Tuning a nanobody against a DUF2690 domain-containing protein

The target is a DUF2690 domain-containing protein: MRPLTRKIVTLGGAAALTATGILGVASPASAATSCYAAGCNGKDPGTTVCQNDARTVATGWTGVELRYSPTCRAVWARKTNQSNGSTVNVHNTDGDYAWTSVPAWSKGWTTMVNDAGITAQAMETMDGGGVATTDWY

The starting nanobody, numbered sequentially along its chain: QVQLQESGGGLVQAGGSLRLSCAASGSVSRIYYMGWYRQAPGKQREFVAISFIKGIEYAGSVKGRFTISRDNAKNTVYLQMNSLEPEDTAVYYCNVDVDHRDYWGQGTQVTVSA

Co-folded model of the target and the binder:
Amino acid sequence: MRPLTRKIVTLGGAAALTATGILGVASPASAATSCYAAGCNGKDPGTTVCQNDARTVATGWTGVELRYSPTCRAVWARKTNQSNGSTVNVHNTDGDYAWTSVPAWSKGWTTMVNDAGITAQAMETMDGGGVATTDWY
Amino acid sequence: QVQLQESGGGLVQAGGSLRLSCAASGSVSRIYYMGWYRQAPGKQREFVAISFIKGIEYAGSVKGRFTISRDNAKNTVYLQMNSLEPEDTAVYYCNVDVDHRDYWGQGTQVTVSA
């Protein structure tokens, strides 16, 4: 049984995703993807199944979170900011590294790095000068 | 056991430059990060810069003026400090994570005169 809505590739992202469609163009819709361990490196947890079972396994004193998906065996840094912005990163013992800036009054998160068989840590540098790391997980 | 040897501090006039070094020796199996903190008299120790295996972070107050770098063959981290200001006067401490254990140097004094 086919879905009633046809998916038509639109122009978006760094690489153009093109599907041959008959008649019309619809907004892109990406199904949640799965990945595992190092296969998750650089992927946005918000577009993967990894977000579905994620939990916070460590927190720094500034409130930066190390998020972990047991299914994906991958981690990312997340923060919800108040009046100050910040930069957050996640890094692991293989040297994988991901970062993002989080504006004031915003929530933000990095892409993922592998955590299968190795450990990782999140760090935050607040614009006001506060710096925290989480425990390694 | 890990020993840290800092060097490169001293007295410099405002606008000048210094290069700090910190070499790790001993049982140095896996270094996950090397970094610099500083503490001025009467103030809390504050973050300056850190180098992970990949990725570098700076405190906002030094960004654009200071550059951190590593020589992995020598287990040494450097801090190139340019455009120094009197407010940069502090004891600078090396911080190294070896196999998830934190090590700290004894510090090197940097004094920037007006």

Every structure and binding outcome here is a computed prediction, and nothing is measured.

Does changing the binder's glycine 55 to phenylalanine, in CDR2, help or hurt?

Prediction: It hurts, so the starting design remains the running best. Gly55 only grazes target Tyr97, whereas phenylalanine rests against both Tyr97 and Gly95. However, binder Phe47, Phe52 and Ile53 each lose a contact, which may outweigh this and other gains.

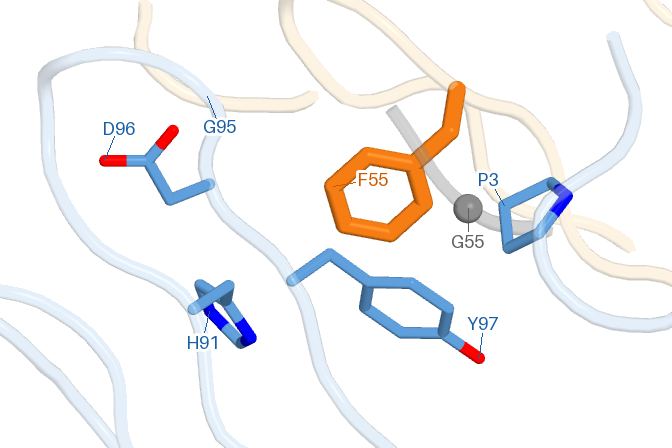
Glycine 55 (gray) to phenylalanine (orange), with target Gly95 and Tyr97 in blue. In every panel, a dashed line is a polar contact in that particular model; the description keeps to bonds found in a majority of the models.

Could changing tyrosine 33 to phenylalanine, in CDR1, cost the binder some of its grip?

Prediction: Yes, the grip loosens sharply. Tyr33 lies against target Trp136, and without its hydroxyl the binder has no reliable placement. That contact alone does not explain the loss, since the ring remains.

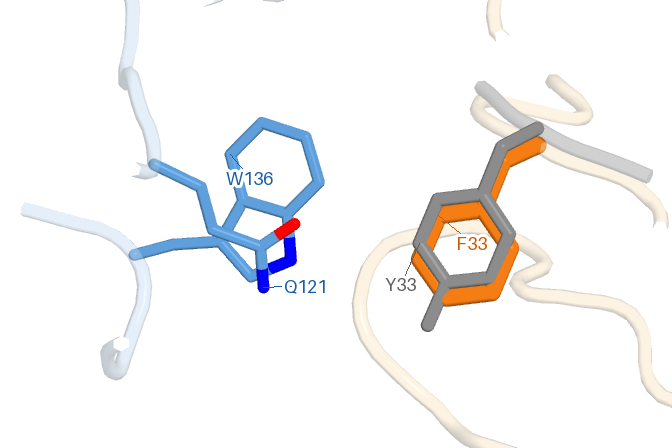
Tyrosine 33 to phenylalanine, with target Gln121 and Trp136.

Could changing glycine 55 to isoleucine give the binder a tighter hold?

Prediction: No, a much looser hold. The light touch on target Tyr97 gives way to an uncertain complex. Both bulky replacements here do worse, suggesting that CDR2 needs glycine's small size or backbone freedom.

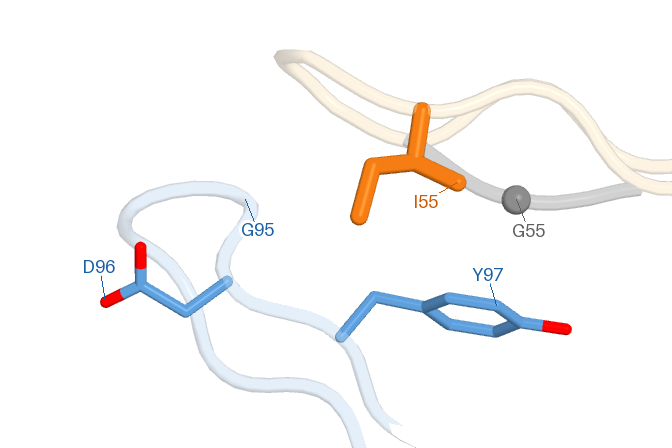
Glycine 55 to isoleucine, with target Gly95, Asp96 and Tyr97.

Is binding preserved, improved or reduced after changing the binder's tyrosine 32 to lysine in CDR1, isoleucine 50 to leucine in CDR2 and histidine 100 to tryptophan in CDR3?

Prediction: Greatly reduced. Originally, Tyr32 touches target Thr93 and Trp136, Ile50 meets target Met123, and His100 hydrogen-bonds to target Thr119 and Trp136. The variant cannot be placed with confidence, and no single replacement can be blamed.

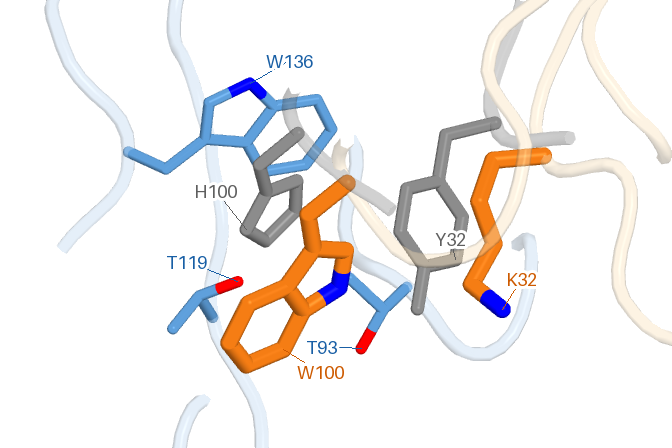
Histidine 100 to tryptophan and tyrosine 32 to lysine, with target Thr93, Thr119 and Trp136.

Is there any benefit from changing the binder's phenylalanine 52 to tyrosine, in CDR2?

Prediction: None, it is a serious liability. Phe52 nestles among Asn89, His91, Tyr97 and Met123 on the target's strands. Tyrosine yields no convincing complex, perhaps because this site accommodates a polar hydroxyl poorly.

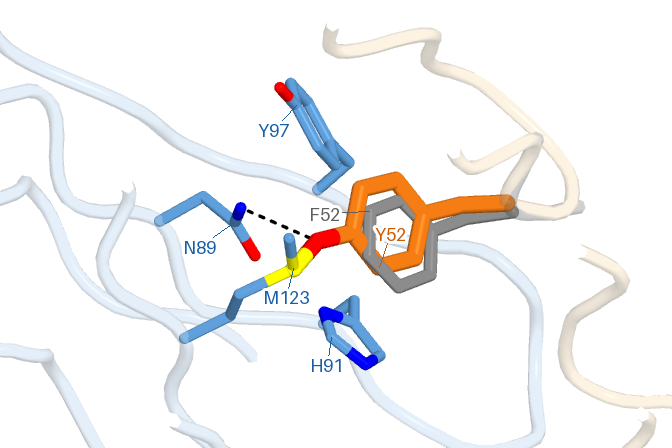
Phenylalanine 52 to tyrosine, with target Asn89, His91, Tyr97 and Met123.

Does changing the binder's histidine 100 to phenylalanine help or hurt?

Prediction: It hurts. The new ring touches target Thr93 and Trp136 but cannot make histidine's hydrogen bonds to Thr119 and Trp136, a likely cost. Binder Phe47 and Phe52 also lose contact with target Met123.

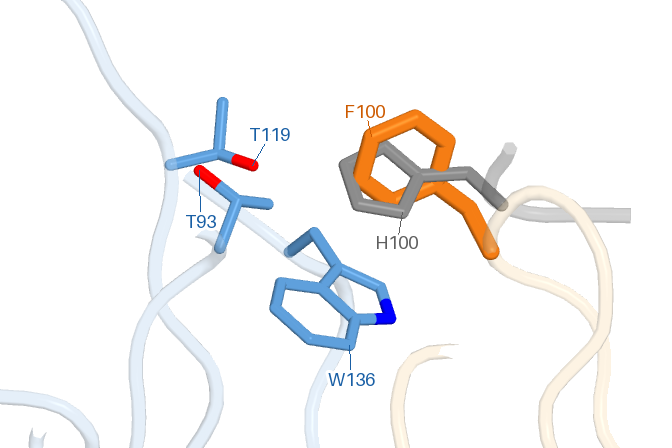
Histidine 100 to phenylalanine, with target Thr93, Thr119 and Trp136.

Could changing phenylalanine 52 to lysine cost the binder some of its grip?

Prediction: Yes, a great deal of it. No dependable binding arrangement emerges. A flexible, charged chain is probably a poor substitute for a nonpolar ring against target His91, Tyr97 and Met123.

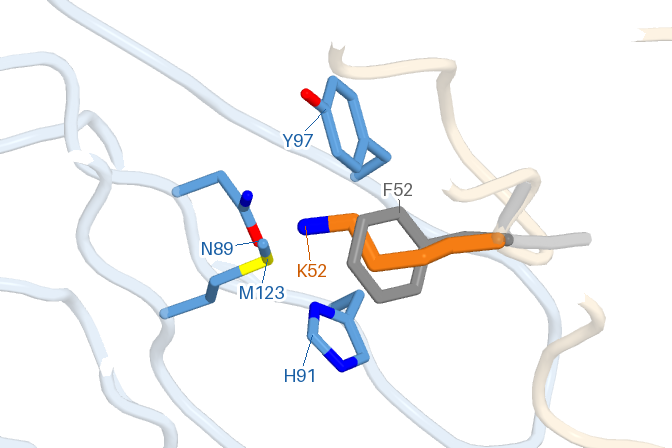
Phenylalanine 52 to lysine, overlaid on the earlier pose, with target His91, Tyr97 and Met123.

Could changing glutamate 57 to serine, in CDR2, give the binder a tighter hold?

Prediction: No, a far looser one. Glu57 hydrogen-bonds to target Asn89 and Tyr97, while the serine variant has no clear docking position. Serine may be too short, or the carboxylate itself may matter.

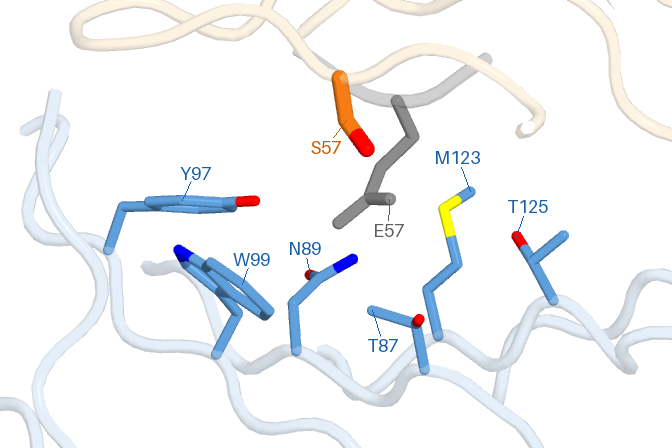
Glutamate 57 to serine, with target Asn89, Tyr97 and Thr125.

Is binding preserved, improved or reduced after changing the binder's isoleucine 53 to threonine, in CDR2?

Prediction: Reduced. Both side chains touch target Gly95, and binder Lys54 even gains a salt bridge to target Asp96, so the contacts do not explain the decline.

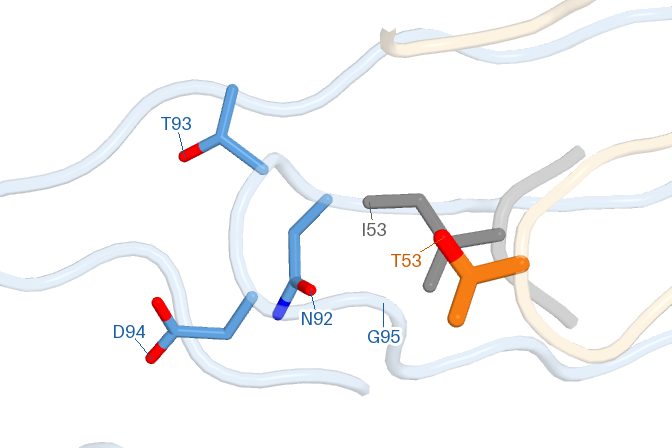
Isoleucine 53 to threonine, with target Thr93, Asp94 and Gly95.

Is there any benefit from changing the binder's lysine 54 to serine, in CDR2?

Prediction: None, it does substantial harm. Lys54 lies against target Gly95, and serine leaves the binder's placement in doubt. Length or positive charge may be needed near target Asp96. The starting design is still the running best.

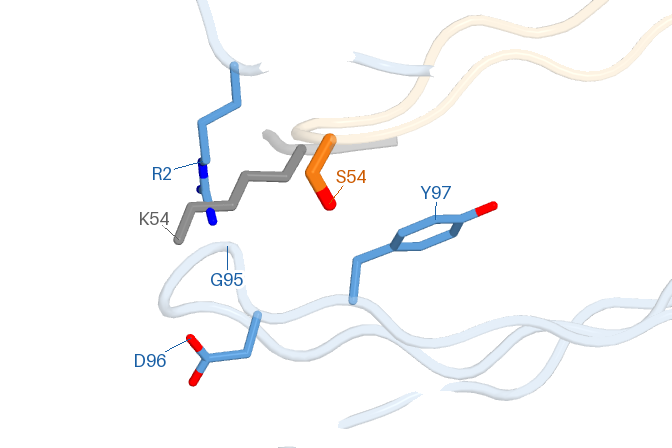
Lysine 54 to serine, with target Gly95, Asp96 and Tyr97.

Does it help or hurt to change the binder's isoleucine 50 to phenylalanine and lysine 54 to arginine, along with aspartate 97 to tyrosine in CDR3?

Prediction: It helps, and all three enter the running best. Where Ile50 meets target Met123, Phe50 also reaches Thr125 and Val131. Arg54 keeps the contact with target Gly95 and adds a salt bridge to Asp96. Binder Tyr97 hydrogen-bonds to target Trp136, as aspartate does, and also leans against it. Broader nonpolar contact and charge pairing plausibly contribute, but this round isolates no single replacement.

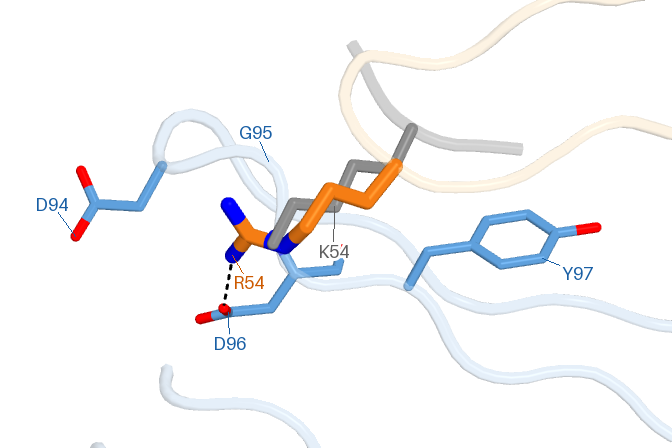
Lysine 54 to arginine, with target Asp94, Gly95 and Asp96.

Could changing isoleucine 53 to serine cost this binder some of its grip?

Prediction: Yes, the grip loosens drastically. Ile53 covers target Gly95, whereas serine gives no trustworthy complex. Together with the threonine result, this suggests that nonpolar bulk matters here.

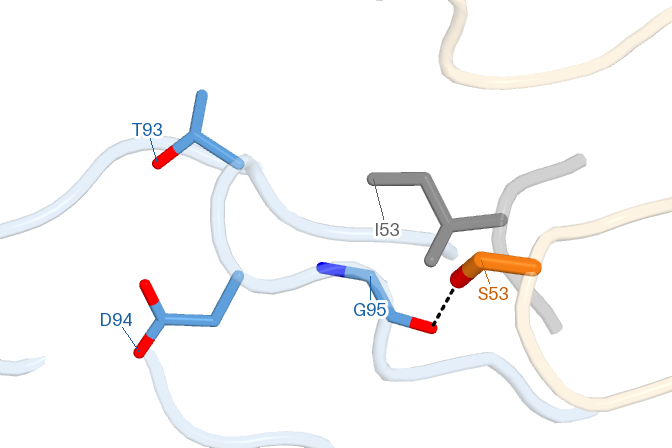
Isoleucine 53 to serine, with target Thr93, Asp94 and Gly95.

Could changing tyrosine 32 to leucine give the binder a tighter hold?

Prediction: Yes, a tighter hold, and Leu32 joins the running best. Like tyrosine, it sits against target Thr93 and Trp136, so a ring appears unnecessary. Binder Glu57 stops pressing against target Thr125, and the contacts offer no clear reason for the gain.

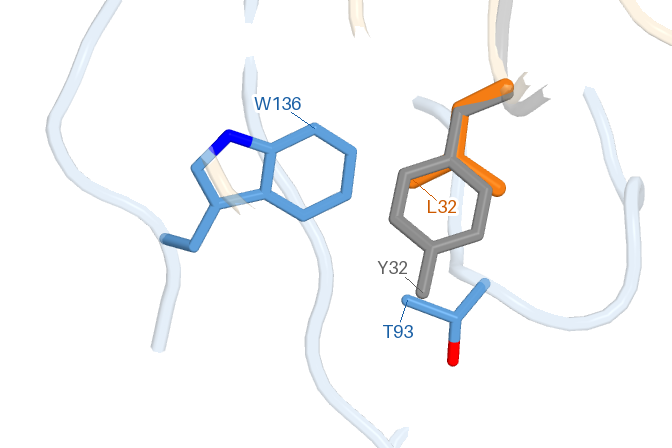
Tyrosine 32 to leucine, with target Thr93 and Trp136.

Is binding preserved, improved or reduced after changing the binder's tyrosine 97 to asparagine?

Prediction: Improved, and Asn97 is carried forward. It merely brushes target Trp136, giving up tyrosine's hydrogen bond and close contact. Meanwhile, binder His100 regains its hydrogen bond to target Thr119 and settles against Trp136, though binder Arg30 and Glu57 lose hydrogen bonds to target Asp94 and Tyr97, respectively. The smaller side chain may give His100 room to fit.

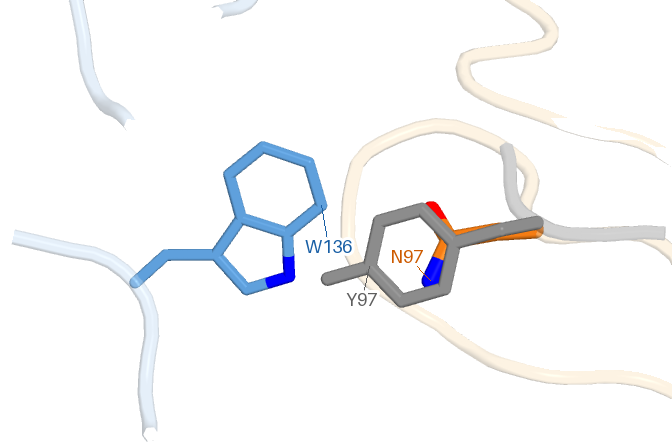
Binder tyrosine 97 to asparagine, with target Trp136.

Is there any benefit from changing the binder's arginine 30 to proline in CDR1, together with glutamate 57 to serine and histidine 100 to tyrosine?

Prediction: None, the combination is a major liability. In the running best, Arg30 touches target Thr93, Glu57 hydrogen-bonds to target Asn89 and Thr125, and His100 to target Thr119. The variant finds no reliable fit. Ser57 is a suspect, being harmful alone in an earlier round, but the others may contribute.

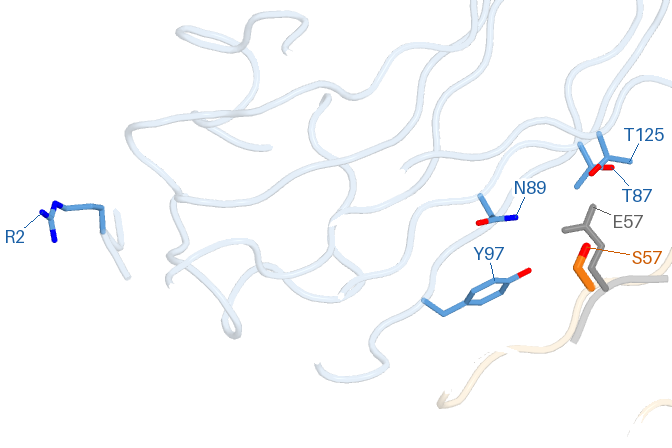
Glutamate 57 to serine, with target Asn89, Tyr97 and Thr125.

Does it help or hurt to change the binder's leucine 32 to isoleucine, phenylalanine 52 to isoleucine and asparagine 97 to serine?

Prediction: It hurts badly. The replacements alter two neighbors of target Trp136 and remove the ring facing target His91, Tyr97 and Met123, and the complex becomes uncertain. Losing Phe52 is a plausible cause given earlier rounds, but the effects cannot be separated.

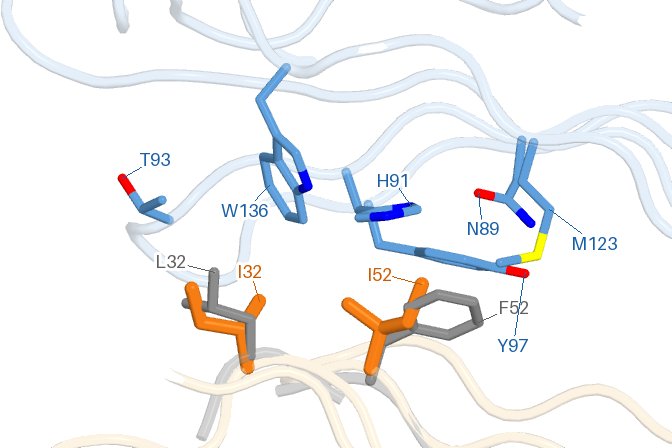
Leucine 32 and phenylalanine 52 to isoleucine, overlaid on the earlier pose, with target His91, Thr93, Met123 and Trp136.

Could changing glutamate 57 to aspartate cost the binder some of its grip?

Prediction: No, the grip stays about the same, and the running best keeps Glu57. Aspartate retains the hydrogen bond to target Thr125, loses the one to Asn89 and forms a salt bridge with target Arg2. Unlike serine, it preserves the carboxylate, which may be what counts.

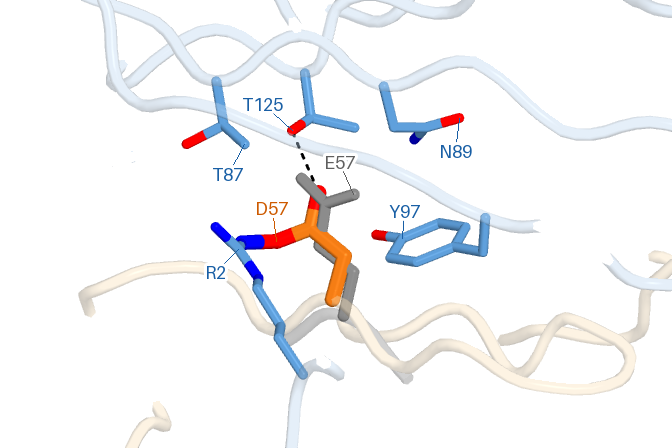
Glutamate 57 to aspartate, with target Arg2, Asn89 and Thr125.

The best design overall carries Leu32, Phe50, Arg54 and Asn97, has a confidently modelled interface, and is predicted to bind far better than the start: QVQLQESGGGLVQAGGSLRLSCAASGSVSRILYMGWYRQAPGKQREFVAFSFIRGIEYAGSVKGRFTISRDNAKNTVYLQMNSLEPEDTAVYYCNVNVDHRDYWGQGTQVTVSA

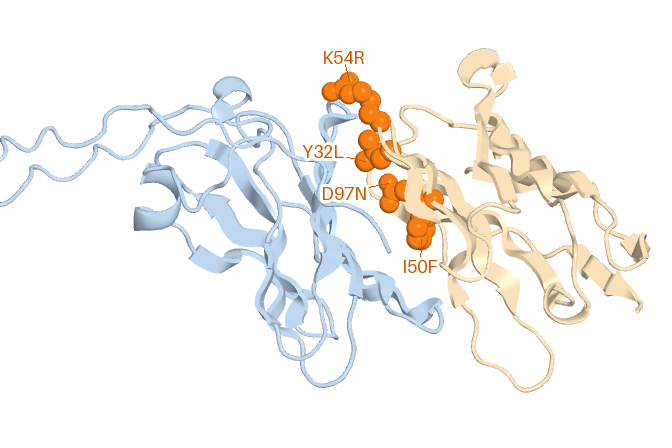
The final complex, with the target pale blue, the binder pale orange and the changed side chains as orange spheres.

What does this target want from a binder? The predictions favor nonpolar rings over its strands: binder Phe52 against target His91, Tyr97 and Met123, and binder Phe50 against target Met123 and Val131, with framework Tyr37 and Phe47 also meeting Val131. Elsewhere in CDR2, they favor nonpolar bulk at 53, a long positive side chain at 54 near target Asp96, glycine at 55 and an acid at 57. Phe50 and Arg54 are supported only as part of a combined change.

Around target Trp136, the predictions favor a binder with leucine at 32, tyrosine at 33, asparagine over tyrosine at 97 and a hydrogen-bonding histidine at 100. They argue against serine at 53, 54 or 57, bulk at 55, lysine at 52 and phenylalanine at 100. Even a single hydroxyl, added at 52 or removed at 33, is predicted to be very costly.